Engineer: The site on this bacterial AtuA-like ferredoxin-fold domain-containing protein is a stretch of strands and loops where aromatic and aliphatic side chains lie among polar and charged ones. How does a minibinder cover the greasy parts without stripping water from polar groups and leaving them unpaired?

The target sequence is: MSNVLLKDMAQVRSGDKGNTVNIGLFAANEDMYKLFAKQVTADKVKAHFQGLVDGEVIRYEVPTIHAFNFILKDALNGGGSTSIRVDNLGKCFGANLLRMEIEVPEEVGV

The starting binder, 71 residues long, is: PIHYEPESPLLRIYMNRVYDAAERIRNPTTIGQLFDAMDEVVDAIEDAGDPEVIAAALAIAQEAIDDLNAQ

Computed backbone of the complex, before any changes:
Amino acid sequence: MSNVLLKDMAQVRSGDKGNTVNIGLFAANEDMYKLFAKQVTADKVKAHFQGLVDGEVIRYEVPTIHAFNFILKDALNGGGSTSIRVDNLGKCFGANLLRMEIEVPEEVGV
Amino acid sequence: PIHYEPESPLLRIYMNRVYDAAERIRNPTTIGQLFDAMDEVVDAIEDAGDPEVIAAALAIAQEAIDDLNAQ
């Protein structure tokens, strides 16, 4: 088992309208999609953003294209300081999601 | 299929945008098209600001994704 960043095995698209952020997470292949399905859950994504997202996080699963779409409600009510520029918040949320760590099992005879 | 018809003509316009987006979710030609359709659902939800429109739109998006995944 090794921990890796999502950015090493996935691409994102993100945007926002009002207080809602939309994030598409695209796995590189089916094996990565299955790992993301287990580890990049709505609860984990909400916890990753640490109160920047006060509302519900909804995950839509699209296995046919190895993708997930997350809707993050009340994503702009964070009160803490941040070292990144947040004026273009939708793109910042996608880039921040890519810093999330997941565990990748080693393929050894299984 | 999930259907919601609000009495407000303005809210009906937002629901029509949701139905149109749902059709694109069911039949995407690119990964970008799928994301753009989901983004349209978010736009409609935020423009409407109505809890019943929001709930219906999210359910309709889920139904469209279920249909896509069933093919």
């Amino acid at each position: 088992m090794s921990n890796v960043l999502l950015k090493d095995m996935a691409q994102v698209r993100s945007g926002d309208k009002g207080n809602t952020v939309n994030i598409g997470l695209f796995a590189a292949n089916e094996d990565m999609y299955k790992l993301f399905a287990k580890q990049v859950t709505a609860d984990k994504v909400k916890a990753h953003f640490q109160g920047l997202v006060d509302g519900e996080v909804i995950r839509y699963e699209v296995p046919t294209i190895h993708a997930f779409n997350f809707i993050l409600k009340d994503a702009l009510n964070g009160g803490g300081s941040t070292s990144i520029r947040v004026d273009n918040l939708g793109k910042c949320f996608g880039a921040n999601l890519l810093r999330m760590e997941i565990e990748v099992p080693e393929e050894v005879g299984v | 299929p999930i259907h919601y018809e609000p009495e407000s003509p303005l809210l009906r316009i937002y629901m029509n945008r949701v139905y149109d987006a749902a059709e694109r979710i069911r039949n995407p030609t690119t990964i970008g098209q799928l994301f753009d359709a989901m983004d349209e659902v978010v736009d409609a939800i935020e423009d409407a600001g109505d809890p019943e429109v929001i709930a219906a739109a999210l359910a309709i998006a889920q139904e469209a994704i279920d249909d896509l995944n069933a093919q």

Analyst: We can compare each mutant with the parent sequence, meaning the best design up to that point. All structures and shifts in binding here come from computation, not from experiment. The binder meets the target mainly through its helices 2 and 3, and every mutation is in the binder.

Engineer: What does D39->T do in helix 2?

Analyst: It ranks about the same, so the parent sequence keeps D39. Aspartate and threonine both hydrogen-bond to the target's N22, which suggests that this contact needs no negative charge. The binder's I31 loses its packing against target I65, at no evident net cost.

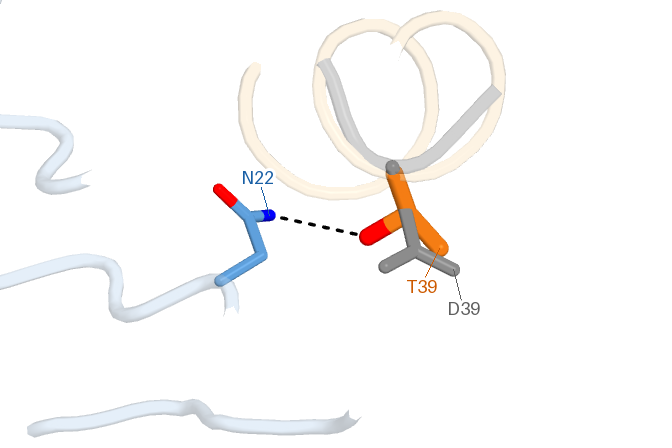
D39->T beside target N22, with the old side chain in gray, the new one in orange and target residues in blue. In every panel, a dashed line is a polar contact in that particular model; the text goes by what most predictions agree on, which may be fewer bonds.

Engineer: And I31->G, in the same helix?

Analyst: The modelled interface improves, and this mutant becomes the parent sequence. Isoleucine rests against the target's F26 and I65, whereas glycine hardly reaches them, and binder F35 also loses contact with target G24. Lost contacts alone don't explain a gain, but a bulky side chain here may keep the helix from settling comfortably.

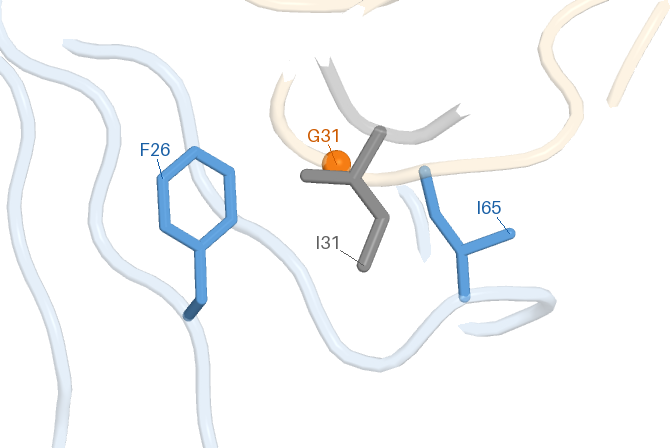
I31->G with target F26 and I65.

Engineer: What about L58->E in helix 3?

Analyst: Predicted binding is essentially unchanged, and L58 stays. Leucine only grazes the target's I58, Y60 and K73, while glutamate forms a salt bridge with that lysine. Binder V42 meanwhile loses its packing on target N22. The new ion pair may simply repay the cost of partly desolvating its charges.

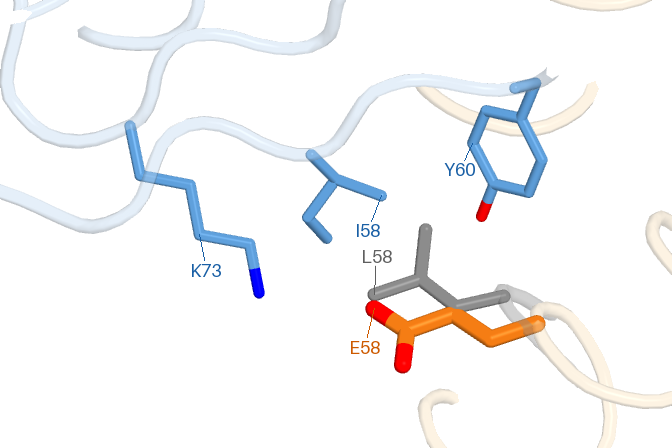
L58->E with target I58, Y60 and K73.

Engineer: How does M38->D fare in helix 2?

Analyst: It ranks far worse and is dropped. Methionine lies against the target's Y60 and N69, but the aspartate mutant cannot be placed on the target with confidence, so its contacts are unknown. A short, charged side chain is probably a poor substitute for a flexible, nonpolar one in this sheltered spot.

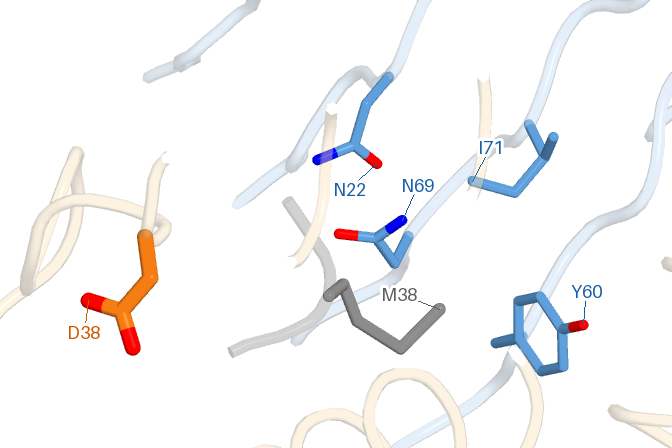
M38->D laid onto the parent sequence's pose, with target N22, Y60, N69 and I71.

Engineer: What happens with I54->E in helix 3?

Analyst: This mutation is expected to enhance affinity, and it joins G31 in the parent sequence. Isoleucine scarcely meets the target's K73, whereas glutamate makes a salt bridge to it, although binder V42 loses contact with target N22. The same pairing brings no gain from position 58, so where the charge sits seems to matter.

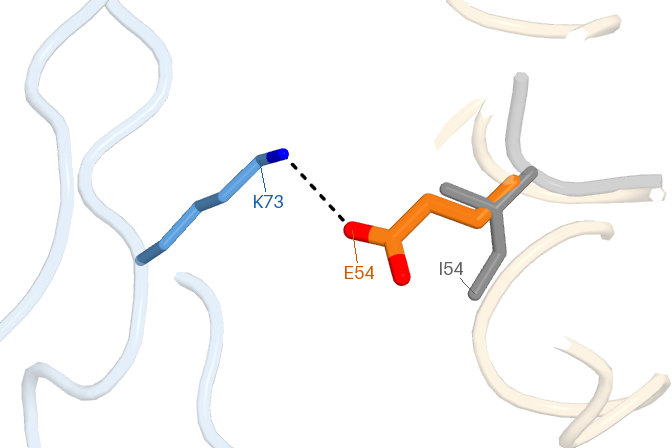
I54->E with target K73.

Engineer: Back at position 58, what does L58->M give?

Analyst: The ranking hardly moves, so leucine remains. Methionine brushes the same target residues, I58, Y60 and K73, and adds a faint contact with target I71. Neither side chain packs firmly, which may be why exchanging them matters little.

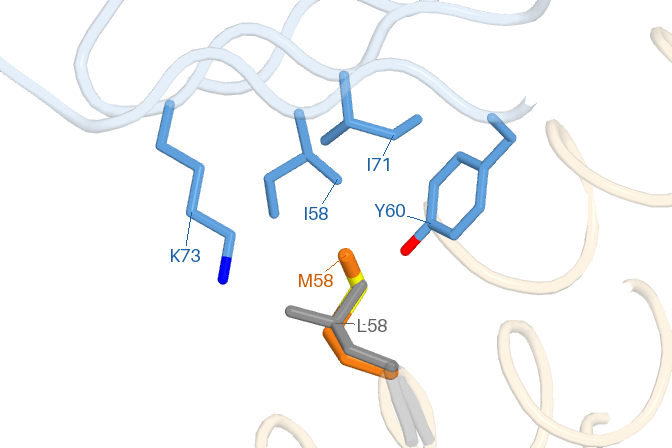
L58->M with target I58, Y60, I71 and K73.

Engineer: And A61->V, a turn further along helix 3?

Analyst: The mutant is predicted to bind better, and V61 is carried forward. Alanine only just reaches the target's Y60, while valine packs against it. The two extra methyl groups plausibly fill space beside the aromatic ring and bury more nonpolar surface.

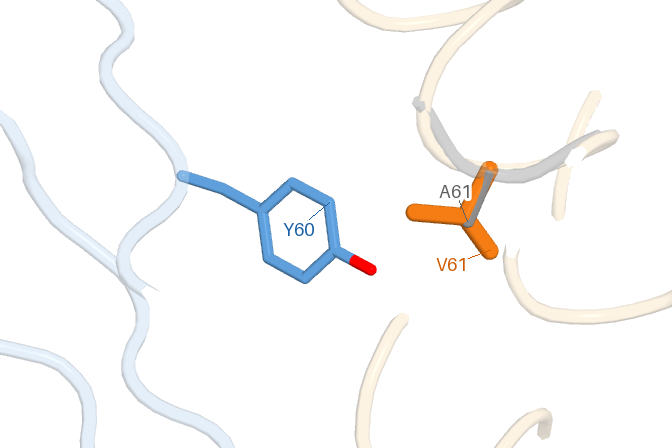
A61->V with target Y60.

Engineer: What comes of M38->Y?

Analyst: The modelled interface deteriorates sharply, and M38 is retained. In the parent sequence, methionine nestles against the target's Y60, N69 and I71, but with tyrosine no reliable binding arrangement emerges. A rigid ring may not fit where a slender chain can bend. Taken with aspartate, this suggests that both shape and nonpolar character count here.

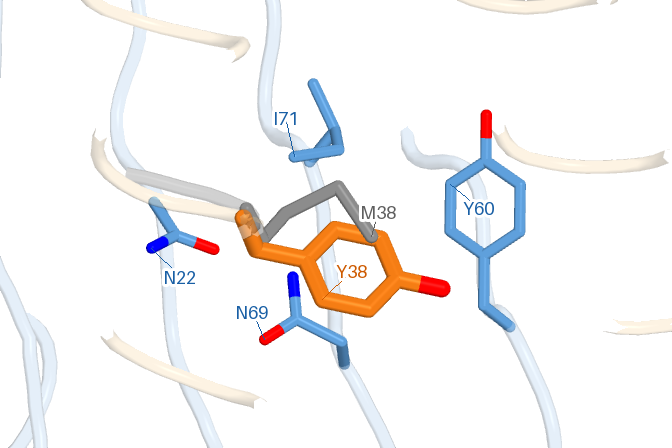
M38->Y with target N22, Y60, N69 and I71.

Engineer: How about I65->V in the binder's helix 3?

Analyst: It ranks level with the parent sequence, which keeps isoleucine. Both side chains sit against the target's Y60, so a branched hydrophobe one carbon smaller appears sufficient. Binder M38 loses its contact with target I71 without a noticeable penalty.

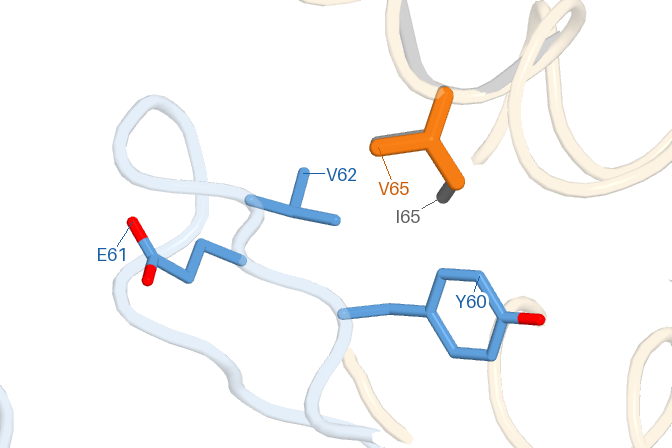
Binder I65->V with target Y60, E61 and V62.

Engineer: What does E54->R do?

Analyst: That is expected to reduce affinity, so E54 stays. Arginine still lies against the target's K73, but the salt bridge gives way to two positive charges close together. With glutamate ranking above both isoleucine and arginine, charge complementarity is the likely preference at this position.

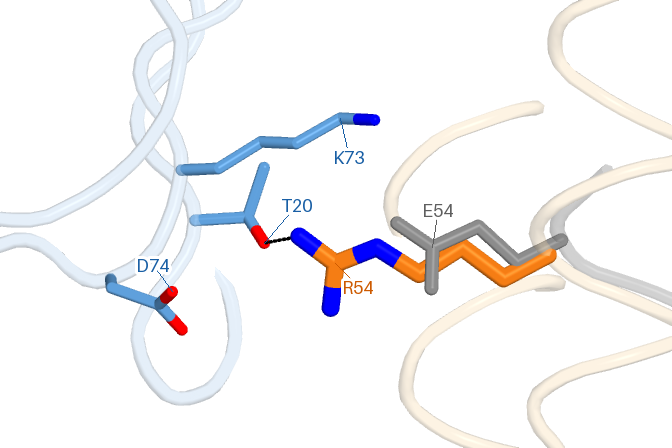
E54->R with target T20, K73 and D74.

Engineer: And T29->F, in the loop before helix 2?

Analyst: There is no appreciable change in predicted binding, and threonine is kept. Either residue makes only glancing contact with the target's I65. A larger hydrophobic group presumably offers little unless the backbone points it at a surface that it can cover.

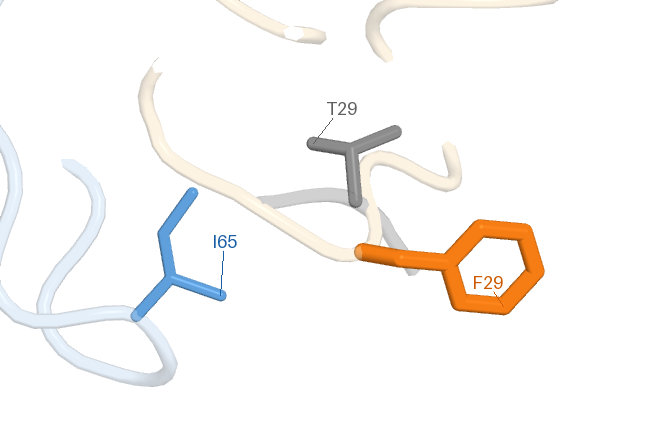
T29->F with target I65.

Engineer: What about Q62->R in helix 3?

Analyst: The modelled interface holds steady, and the parent sequence stays as it is. Arginine leans on the target's Y60 as glutamine does. Both have a stem of methylene groups and a polar tip, so they may serve the same role despite differing in charge.

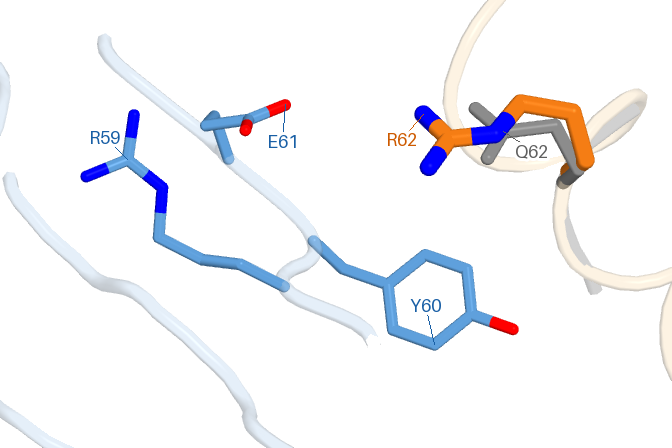
Q62->R with target R59, Y60 and E61.

Engineer: And Q62->M at the same position?

Analyst: This mutant ranks far worse and is set aside. Methionine also packs against the target's Y60, so the contacts don't account for the drop. Since glutamine and arginine fare alike, a polar tip may matter here, but that is only an inference.

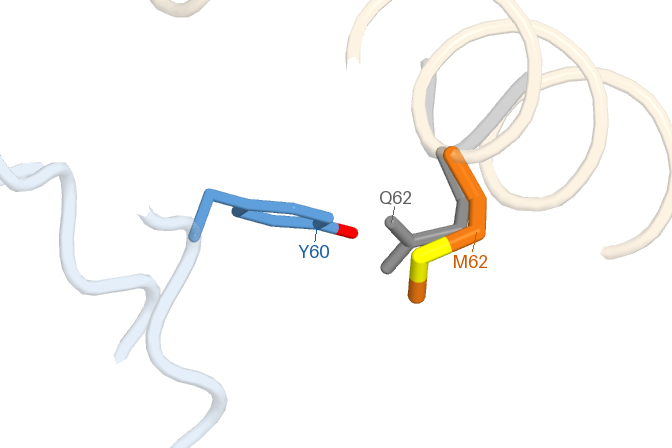
Q62->M with target Y60.

Engineer: How does the binder respond to I65->Y?

Analyst: It is predicted to bind worse, so isoleucine remains. Tyrosine keeps the contact with target Y60 and adds one with target V62. However, binder L34 comes away from target I65, and binder Q62 from target Y60. The ring seems to disturb neighbouring contacts at a spot where isoleucine or valine fits adequately.

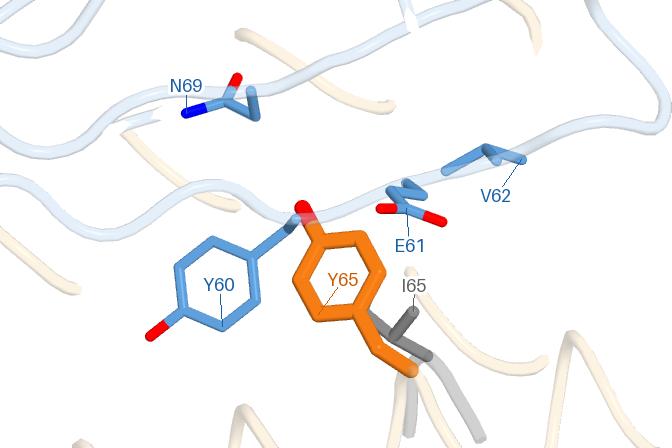
Binder I65->Y with target Y60, E61, V62 and N69.

Engineer: What is the effect of G31->L?

Analyst: It is expected to reduce affinity substantially, and G31 is kept. Leucine presses against the target's F26 and I65, which glycine only skims along with target A67, but the backbone hydrogen bond between binder F35 and target N22 disappears. Leucine and isoleucine both rank below glycine, supporting the idea that bulk here interferes with how helix 2 sits.

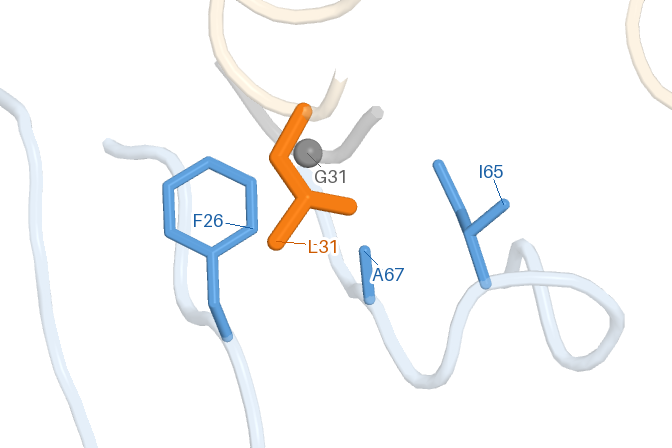
G31->L with target F26, I65 and A67.

Engineer: What about L68->W, near the end of helix 3?

Analyst: The modelled interface deteriorates, and the mutation is not kept. Tryptophan contacts the target's V62 just as leucine does, gaining no new partner. Elsewhere, binder F35 loses its backbone hydrogen bond with target N22, and binder E46 its packing on target T20. The large ring may shift the binder enough to loosen helix 2.

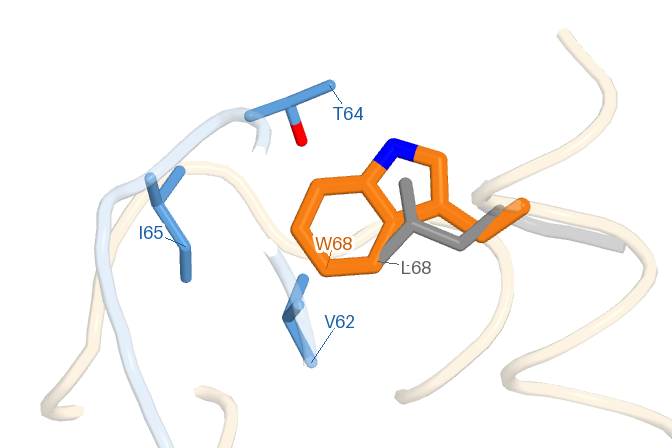
L68->W with target V62, T64 and I65.

Engineer: And V42->M in helix 2?

Analyst: It ranks worse, so valine stays. The side chain trades contact with target T20 for target I71, and binder E46 loses both its hydrogen bond and its packing with that threonine. A new backbone hydrogen bond between binder G32 and target R13 apparently fails to compensate. Compact valine probably suits this spot because it leaves those neighbouring contacts intact.

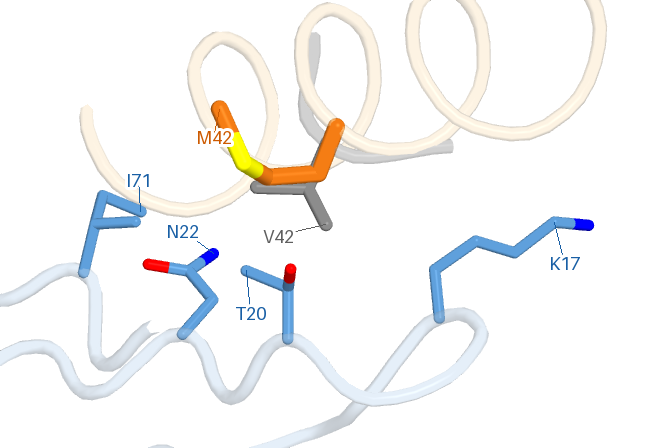
V42->M with target K17, T20, N22 and I71.

Engineer: What does L68->H give?

Analyst: The mutant is predicted to bind better and becomes the parent sequence. Leucine's packing against target V62 is replaced by a hydrogen bond from histidine to T64, in a target loop. A modestly sized polar ring seems able to pair with that residue without the disruption seen with tryptophan.

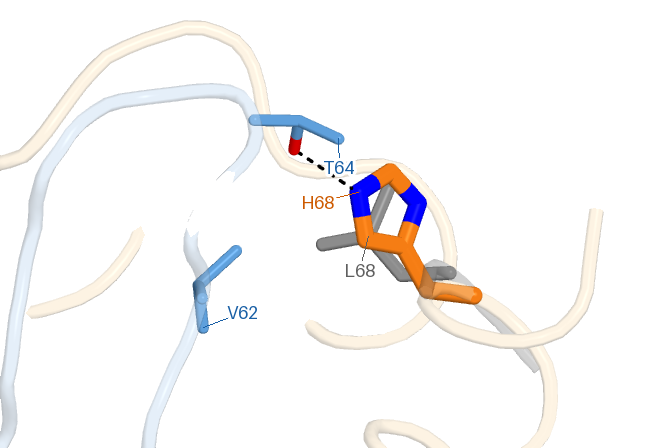
L68->H with target V62 and T64.

Engineer: And H68->S?

Analyst: Serine ranks worse, leaving H68 in place. It makes only marginal contact with the target's T64, and the hydrogen bond is gone, although binder N69 gains packing against target P63. Polarity alone appears insufficient, since the side chain also has to reach its partner.

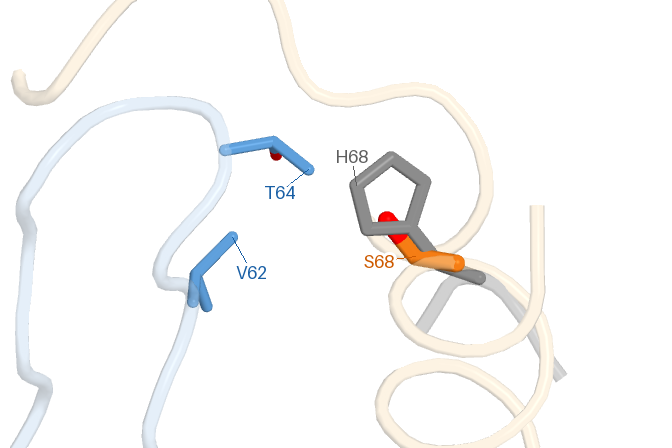
H68->S with target V62 and T64.

Engineer: Which design is best overall?

Analyst: The one carrying I31->G + I54->E + A61->V + L68->H. It ranks far better than the start, and its interface is predicted with confidence.

Its sequence is: PIHYEPESPLLRIYMNRVYDAAERIRNPTTGGQLFDAMDEVVDAIEDAGDPEVEAAALAIVQEAIDDHNAQ

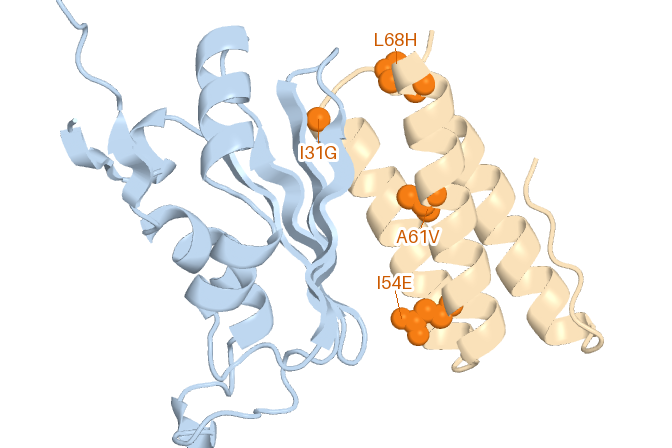
The whole final complex, with the target in pale blue, the binder in pale orange and the side chains that differ from the start as orange spheres.

Engineer: So what does this target want from a binder?

Analyst: The predictions favor a closely fitted nonpolar centre with polar partners around it. On binder helix 2, flexible M38 lies against the target's N22, Y60, N69 and I71, and compact V42 meets target T20. Binder L34 covers target V62 and I65, while binder F35 rests on target R13, S14, N22 and I23, though no mutant tests those two positions. On helix 3, the binder's V61, Q62 and I65 gather around target Y60. Small branched hydrophobes suit positions 61 and 65, and a long side chain with a polar tip appears to suit 62.

Around that centre, the models favor an acid at binder position 54 for target K73, histidine at 68 for target T64, and glycine at 31. They also show salt bridges from binder D36 to target R13 and from binder D47 to target K17, plus hydrogen bonds from binder E46 to target T20 and from binder N69 to the backbone of target E61, although their separate contributions are untested. Binder positions 29, 39 and 58 tolerate the replacements tried.

The predictions weigh most heavily against aspartate or tyrosine at binder position 38, leucine at 31 and methionine at 62. They also disfavor a positive charge at 54, methionine at 42, tyrosine at 65, and either tryptophan or serine at 68. Added bulk is favored where it seems to fill a gap, as at 61, and is best avoided where it costs other residues their contacts.